Student: A tryptophan sits among the helices at this site on the cell wall assembly regulator SMI1 from Actinomycetes. How does our minibinder meet it?

Target: MKRTDLELVSALLNRPLPSDLVAWWRMSCGVTNHVGGILIPPNYVPYDIDRVIDTRESLLETWVEGVSEHDIAALVDEPAGTPVSGWLPVWLPVAGDGGGGDLFVDVRSGPLSGCVMRWDKVEAAEFEPLWPSISVMLSDIADALEHGVEIDGVRAVVVEDQMLDWH

Starting binder: EEEEEEKMIEILREVGRGLIRLLRKNGVSIKDFRTFNSLFRLLLDLVKDEFEDEEEEEEEEEEEEQ

Co-folded model of the target and the binder:
Amino acid sequence: MKRTDLELVSALLNRPLPSDLVAWWRMSCGVTNHVGGILIPPNYVPYDIDRVIDTRESLLETWVEGVSEHDIAALVDEPAGTPVSGWLPVWLPVAGDGGGGDLFVDVRSGPLSGCVMRWDKVEAAEFEPLWPSISVMLSDIADALEHGVEIDGVRAVVVEDQMLDWH
Amino acid sequence: EEEEEEKMIEILREVGRGLIRLLRKNGVSIKDFRTFNSLFRLLLDLVKDEFEDEEEEEEEEEEEEQ
Repeated sequence: MKRTDLELVSALLNRPLPSDLVAWWRMSCGVTNHVGGILIPPNYVPYDIDRVIDTRESLLETWVEGVSEHDIAALVDEPAGTPVSGWLPVWLPVAGDGGGGDLFVDVRSGPLSGCVMRWDKVEAAEFEPLWPSISVMLSDIADALEHGVEIDGVRAVVVEDQMLDWH
Repeated sequence: EEEEEEKMIEILREVGRGLIRLLRKNGVSIKDFRTFNSLFRLLLDLVKDEFEDEEEEEEEEEEEEQ
């Protein structure tokens, strides 16, 4: 991973990036994220940095362009984790389901700054936070993989061609 | 920064251990994933030394049972 990519993302947000997300990206840079299956239950594959940037630009064009600056500023001032009927420029999409769904990191202020939230093209961000951080998300995945515990009603399975999935 | 990277490495080791155990339960060799530059290869490589001795022990146990 290039340091200029992280600087680009930080500059696009005009905010510090969560330290655990930066550490994750530094460890995972330069690899193919789709090989081996679905890392994040129930159906999300992590984005590389280029995909993060491109996805964010698309979401801004589709969902933020044309919304008043006053309305955006008011929503950005709410605490991280607060549901929104739209997209915000301070959000970082970090994983996708190959369709209209994304996971994103919410860097608004507050106790849940850096939390992982769900986006859906039909429901927008009208969901409660899924995990309080990338670190907690990965720790829960590790526990589910090792001990067979459920995350949100699904368990890790191995499907055809040695792929990780969640059923 | 360095402390956060060390914490992330330990979390990813836990993910790698979980992944290896799931694959072994399903009869899948971890060597199948080492030939690609992938996220899963990265995870398995973080913990590979922990599991090489376990593979040898399992092979010996199967032979004794027969």

Tutor: That is target W24, covered by M8 and L12 of binder helix 1, while binder helix 2 lies against target loops. All structures and binding effects here are computed, not measured.

Student: What does mutating the binder with V15F+L42T do?

Tutor: It is predicted to weaken binding. In helix 1, F15 trades target L138 for target L39, I141 and L145, keeping A142. In helix 2, T42 rests on target M27, but binder F40 loses target L164. The ring may be too bulky, though either mutation could be responsible.

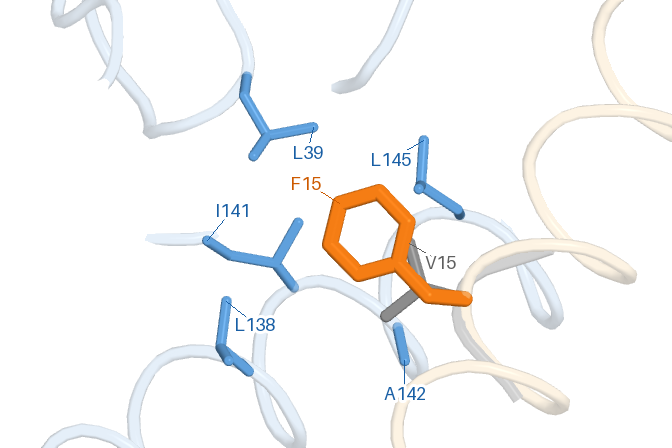
V15F near target L138, A142 and L145, with the old side chain gray, the new one orange and the target blue. Throughout, dashed lines are the polar contacts of just the one model drawn; the text follows the consensus of the predictions, so the two can differ.

Student: And G18D+L19V?

Tutor: Predicted affinity falls sharply, and no reliable pose emerges. Both helix 1 positions had grazed target L145. Aspartate may not fit where glycine did, or valine may be too short.

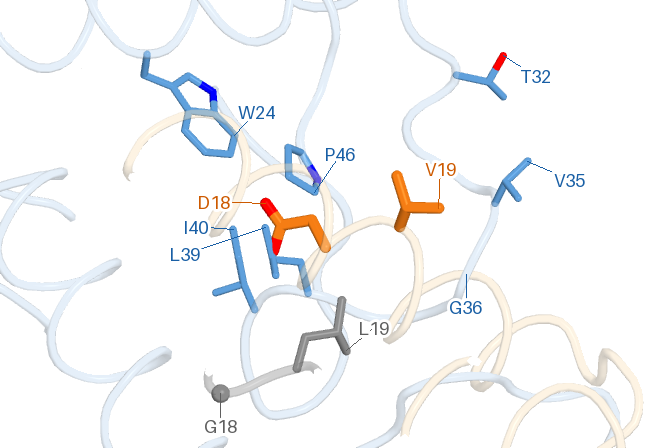
G18D+L19V laid onto the earlier pose, with target W24, L39 and P46.

Student: How about E4K+L42Y?

Tutor: This round is predicted to be neutral. K4 removes a like-charge pairing with target D20, and Y42 hydrogen-bonds to target M27's backbone. Both look helpful, so the contacts don't explain the tie.

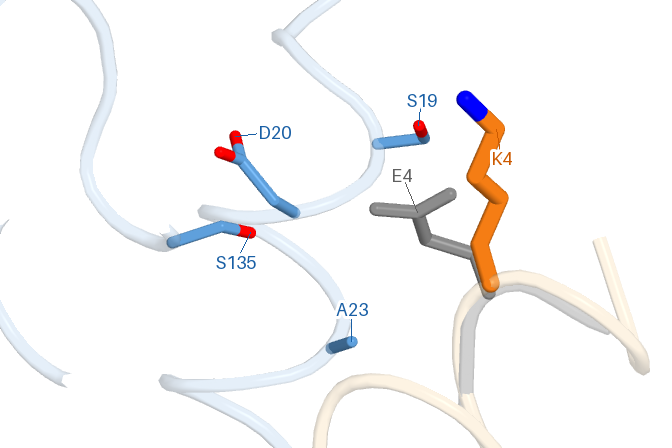
E4K beside target S19 and D20.

Student: What about F33A+N37D, in the binder's loop?

Tutor: Predicted affinity holds steady. A33 gives up a faint touch on target Q162, and D37 only skims target T32 and H34, so little seems at stake.

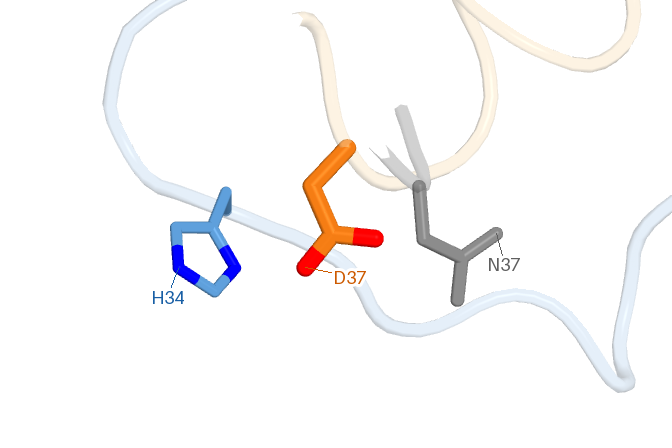
N37D near target H34, with the old binder laid onto the new pose.

Student: E14G+D32E?

Tutor: Also neutral in the prediction. Binder position 14 in helix 1 only brushes target A142, and loop position 32 target Q162, before and after.

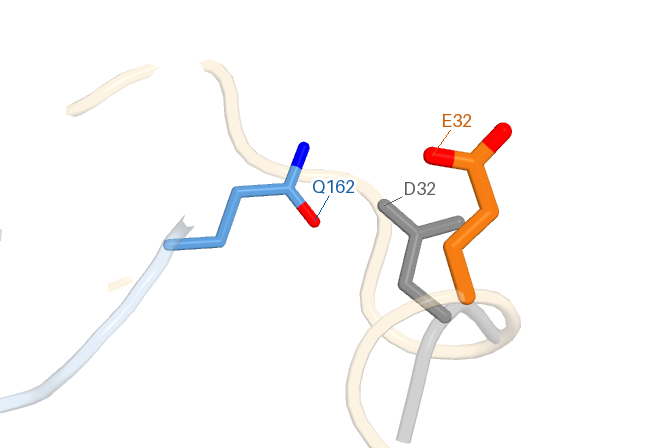
D32E beside target Q162.

Student: What comes of I11L+F33Y?

Tutor: Predicted binding is essentially unchanged. L11 in helix 1 keeps isoleucine's contacts with target S135 and L138 and adds S139, a conservative exchange. Y33 finds no lasting partner.

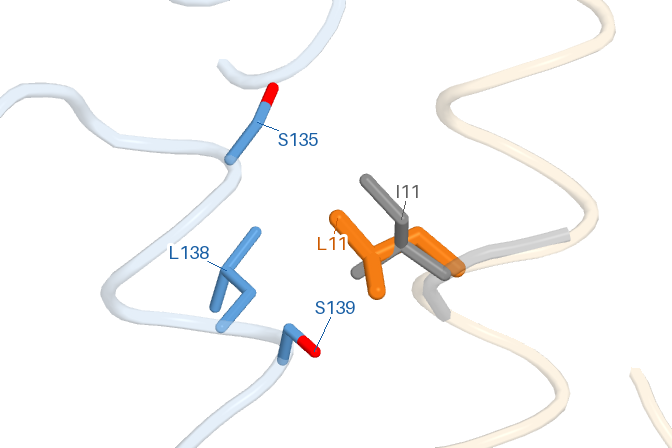
I11L with target S135, L138 and S139.

Student: And F40Y+L43R, in helix 2?

Tutor: That is a poorer predicted binder. Y40 hydrogen-bonds to the backbone of target Q162 and L164 but leaves target G36, G37 and L39. R43 reaches target M27, and the pose shifts. The new bonds may not repay the lost packing.

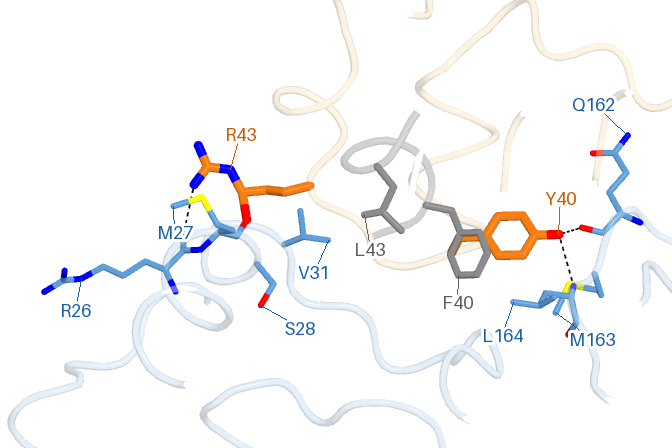
F40Y+L43R with target M27, Q162, M163 and L164.

Student: How does V15I+V28N fare?

Tutor: It is predicted to be neutral. I15 adds target I141 and L145 while keeping A142 and, unlike phenylalanine, L138, so modest growth seems tolerated. In the loop, N28 lies against target Q162 as valine did.

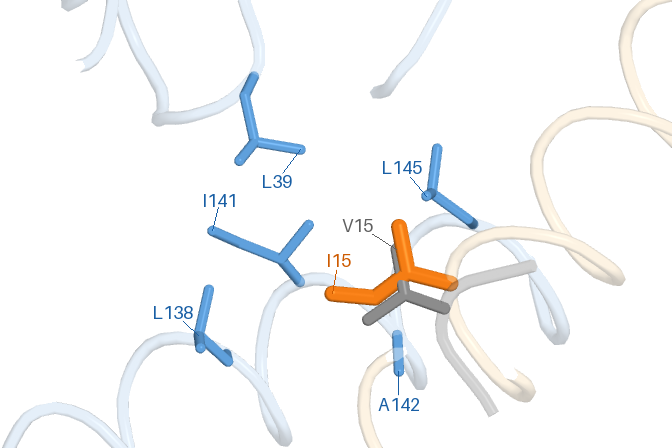
V15I with target L138, I141, A142 and L145.

Student: What about E4A+M8Y?

Tutor: The pair is predicted to be strongly deleterious. Y8 keeps target D20 and A23 but loses W24 and L138, while A4 hardly reaches target S19. A rigid ring probably cannot settle where flexible methionine does.

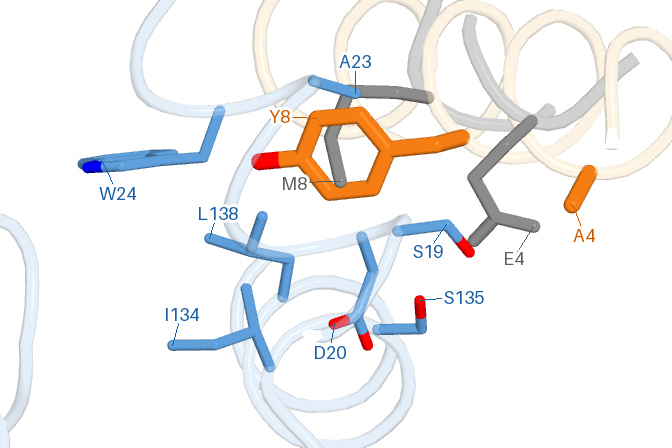
E4A+M8Y with target S19, D20, W24 and L138.

Student: And E4K+M8S?

Tutor: Predicted affinity falls. S8 retains only target D20, and binder I9 slips off target M27. Since E4K appeared in a neutral round, the likelier cause is serine being too small to cover target W24.

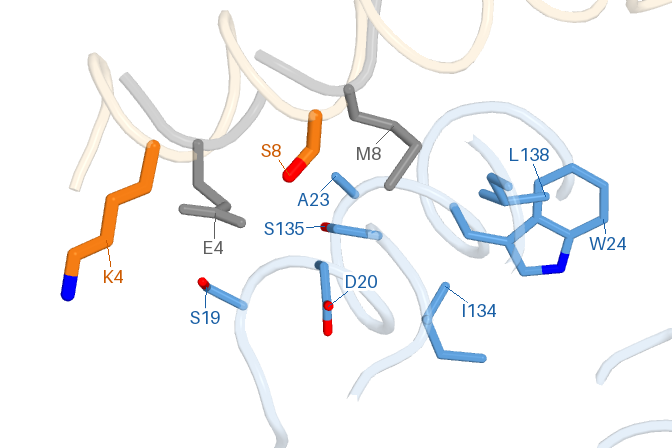
E4K+M8S with target D20, A23, W24 and L138.

Student: G18L+L39Q?

Tutor: It is predicted to weaken binding greatly, with no dependable pose. Binder L39 in helix 2 had nestled against target V31 and P46, which may not suit polar glutamine. Crowding at position 18 is equally plausible.

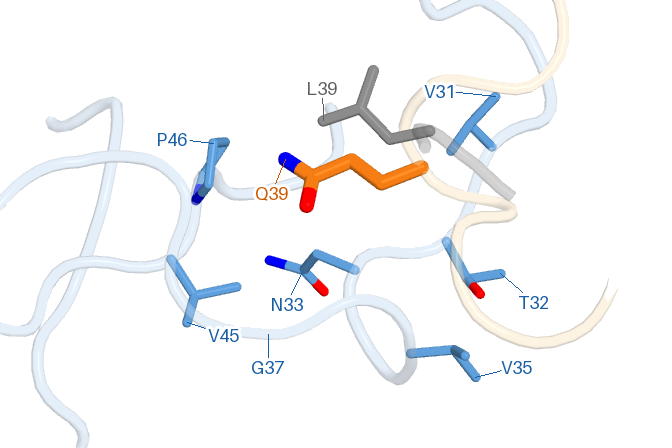
L39Q with target V31 and P46.

Student: What happens with L19W+N37D?

Tutor: Predicted affinity rises, and this becomes the running best. Binder L19 scarcely reached target L145, whereas W19 packs against both L145 and L164. D37 now meets target V31. N37D was earlier part of a neutral pair, so I infer that the large hydrophobic ring contributes more.

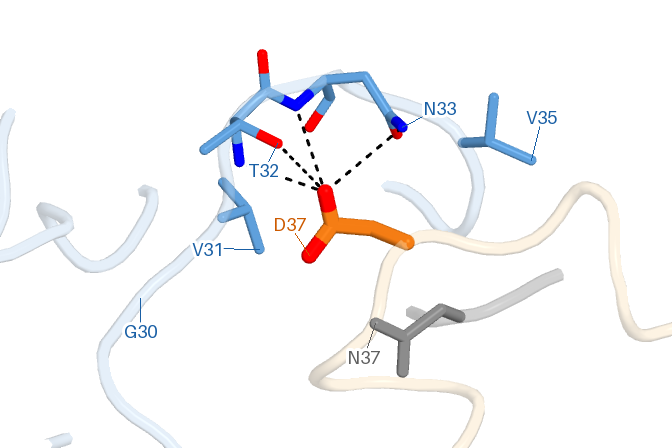
N37D near target V31 and T32, with the old binder laid onto the new pose.

Student: On that design, what does V15R+L39P do?

Tutor: It gives a far poorer predicted binder, with no trustworthy pose. Arginine brings charge to the nonpolar patch at target L138 and A142, while proline replaces the leucine against target V31 and P46 and may distort helix 2. Either could suffice.

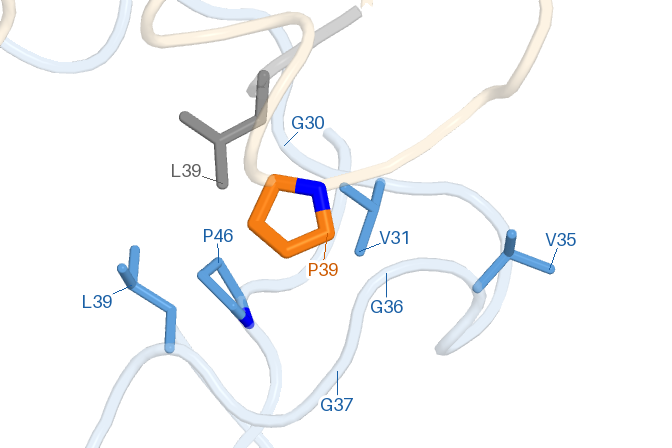
L39P with target V31, G37 and P46.

Student: And R17H+L46N?

Tutor: These mutations are predicted to be deleterious. H17 in helix 1 gains a hydrogen bond to target E146, but N46 in helix 2 loses leucine's light touch on target M27. Binder V15 also leaves target L138, and binder F40 leaves target G36, so looser packing may outweigh the bond.

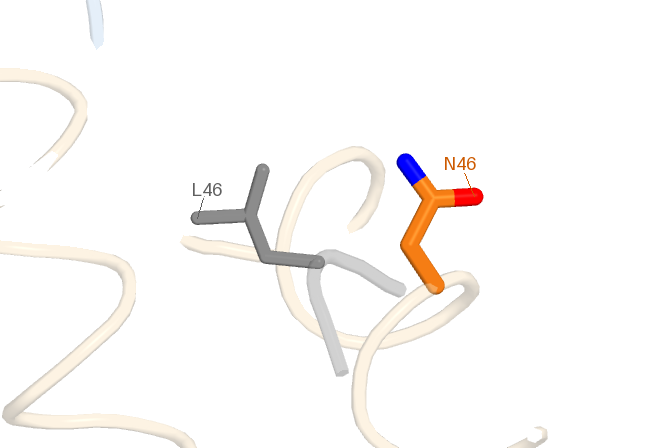
L46N, with the old binder laid onto the new pose and no target residue close enough to draw.

Student: How about E5K+G18N?

Tutor: Predicted affinity drops steeply, and the binder cannot be placed with confidence. K5 removes helix 1's salt bridge to target R26. Still, every replacement of binder G18 has come with a lost pose, hinting that there is little room there, though none was tested alone.

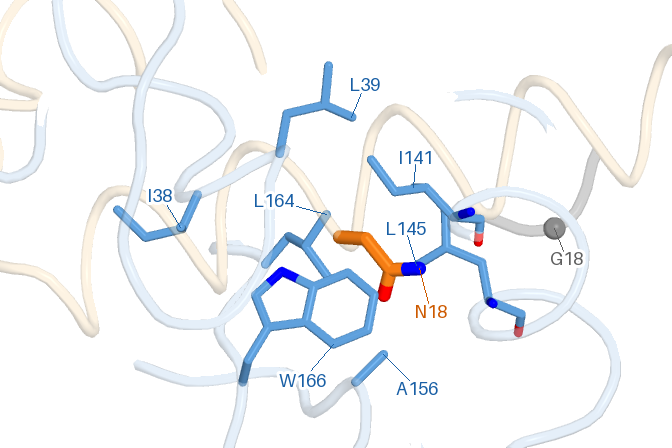
G18N laid onto the earlier pose, with target I141, L145 and L164.

Student: And E5K+M8Y?

Tutor: This is predicted to weaken binding severely. K5 has no stable partner, and Y8 again misses target W24 and L138, lying instead against target S19, D20, A23 and S135.

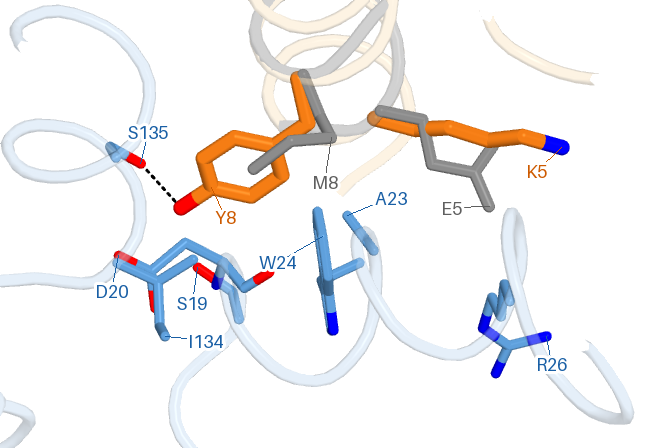
E5K+M8Y with target D20, W24 and R26.

Student: What does E5R+F36P give?

Tutor: No appreciable change in predicted affinity. R5 loses the bridge to target R26, and P36 in the loop trades target Q162 for V35. The bridge looks dispensable, which points toward G18N and M8Y in the preceding rounds.

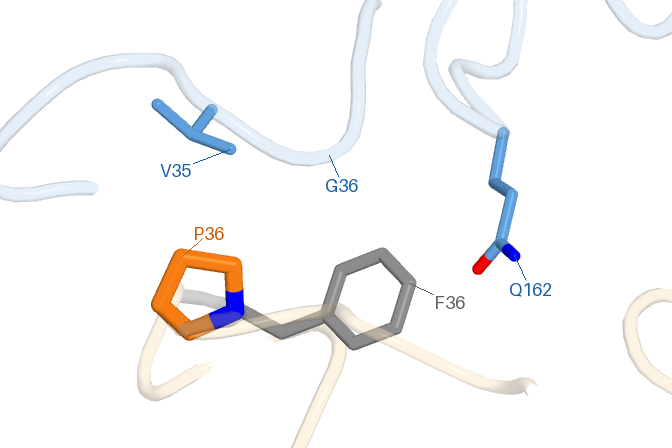
F36P with target V35, G36 and Q162.

Student: And K25R+L42M?

Tutor: It is predicted to be beneficial and becomes the running best. K25 had no steady partner, but R25 hydrogen-bonds to the backbone of target L145 and E146, where a helix end plausibly offers free carbonyls. M42 lies on target M27 and S28, as leucine did in the previous running best. Binder R34 gains contacts with target V35 and D161, while binder D37 and L39 lose target V31. Neither mutation can be credited alone.

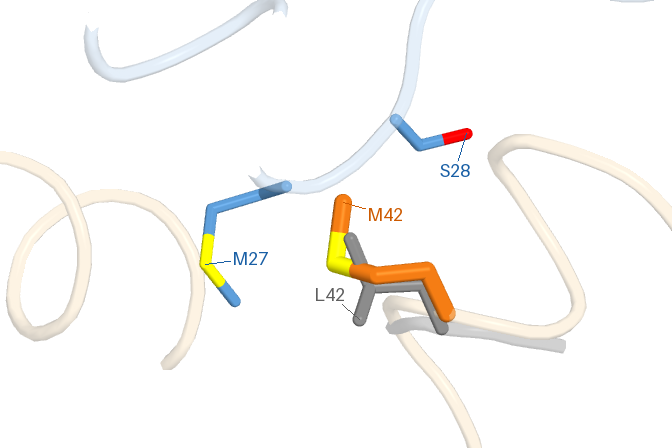
L42M against target M27 and S28.

Student: Which design is best overall?

Tutor: The one carrying L19W+N37D+K25R+L42M, a better predicted binder than the start, with a confidently modelled interface. In that model D37 hydrogen-bonds to target N33, though W19 is no longer among the clear contacts, so its role is uncertain.

Final binder: EEEEEEKMIEILREVGRGWIRLLRRNGVSIKDFRTFDSLFRMLLDLVKDEFEDEEEEEEEEEEEEQ

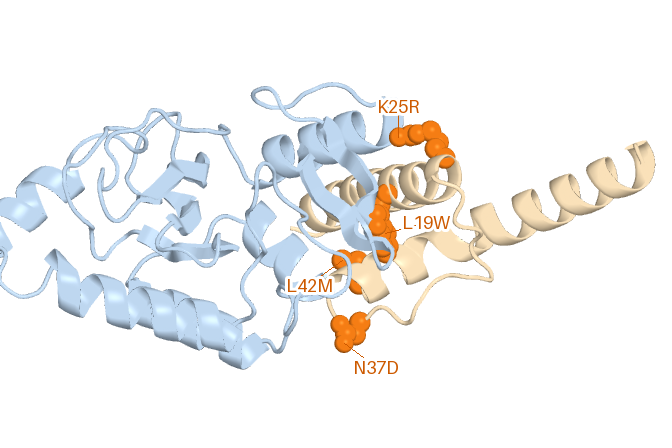
The final complex, with the target pale blue, the binder pale orange and side chains that differ from the start as orange spheres.

Student: So what does this target want from a binder?

Tutor: The predictions favor a hydrophobic face on helix 1: flexible M8 and L12 over target W24, and medium aliphatic side chains at 11 and 15 against target L138. They favor keeping glycine at 18, with tryptophan at 19 and an arginine at 25 that reaches the backbone of target L145 and E146. In helix 2, they favor L39 against target P46, F40 over target G36 and G37, and methionine at 42 beside target M27.

Binder positions 4, 14, 28, 32 and 33 appear tolerant. With the caution that mutations came in pairs, the predictions argue against tyrosine or serine at 8, a ring or charge at 15, larger residues at 18, glutamine or proline at 39, and trading hydrophobic packing for hydrogen bonds.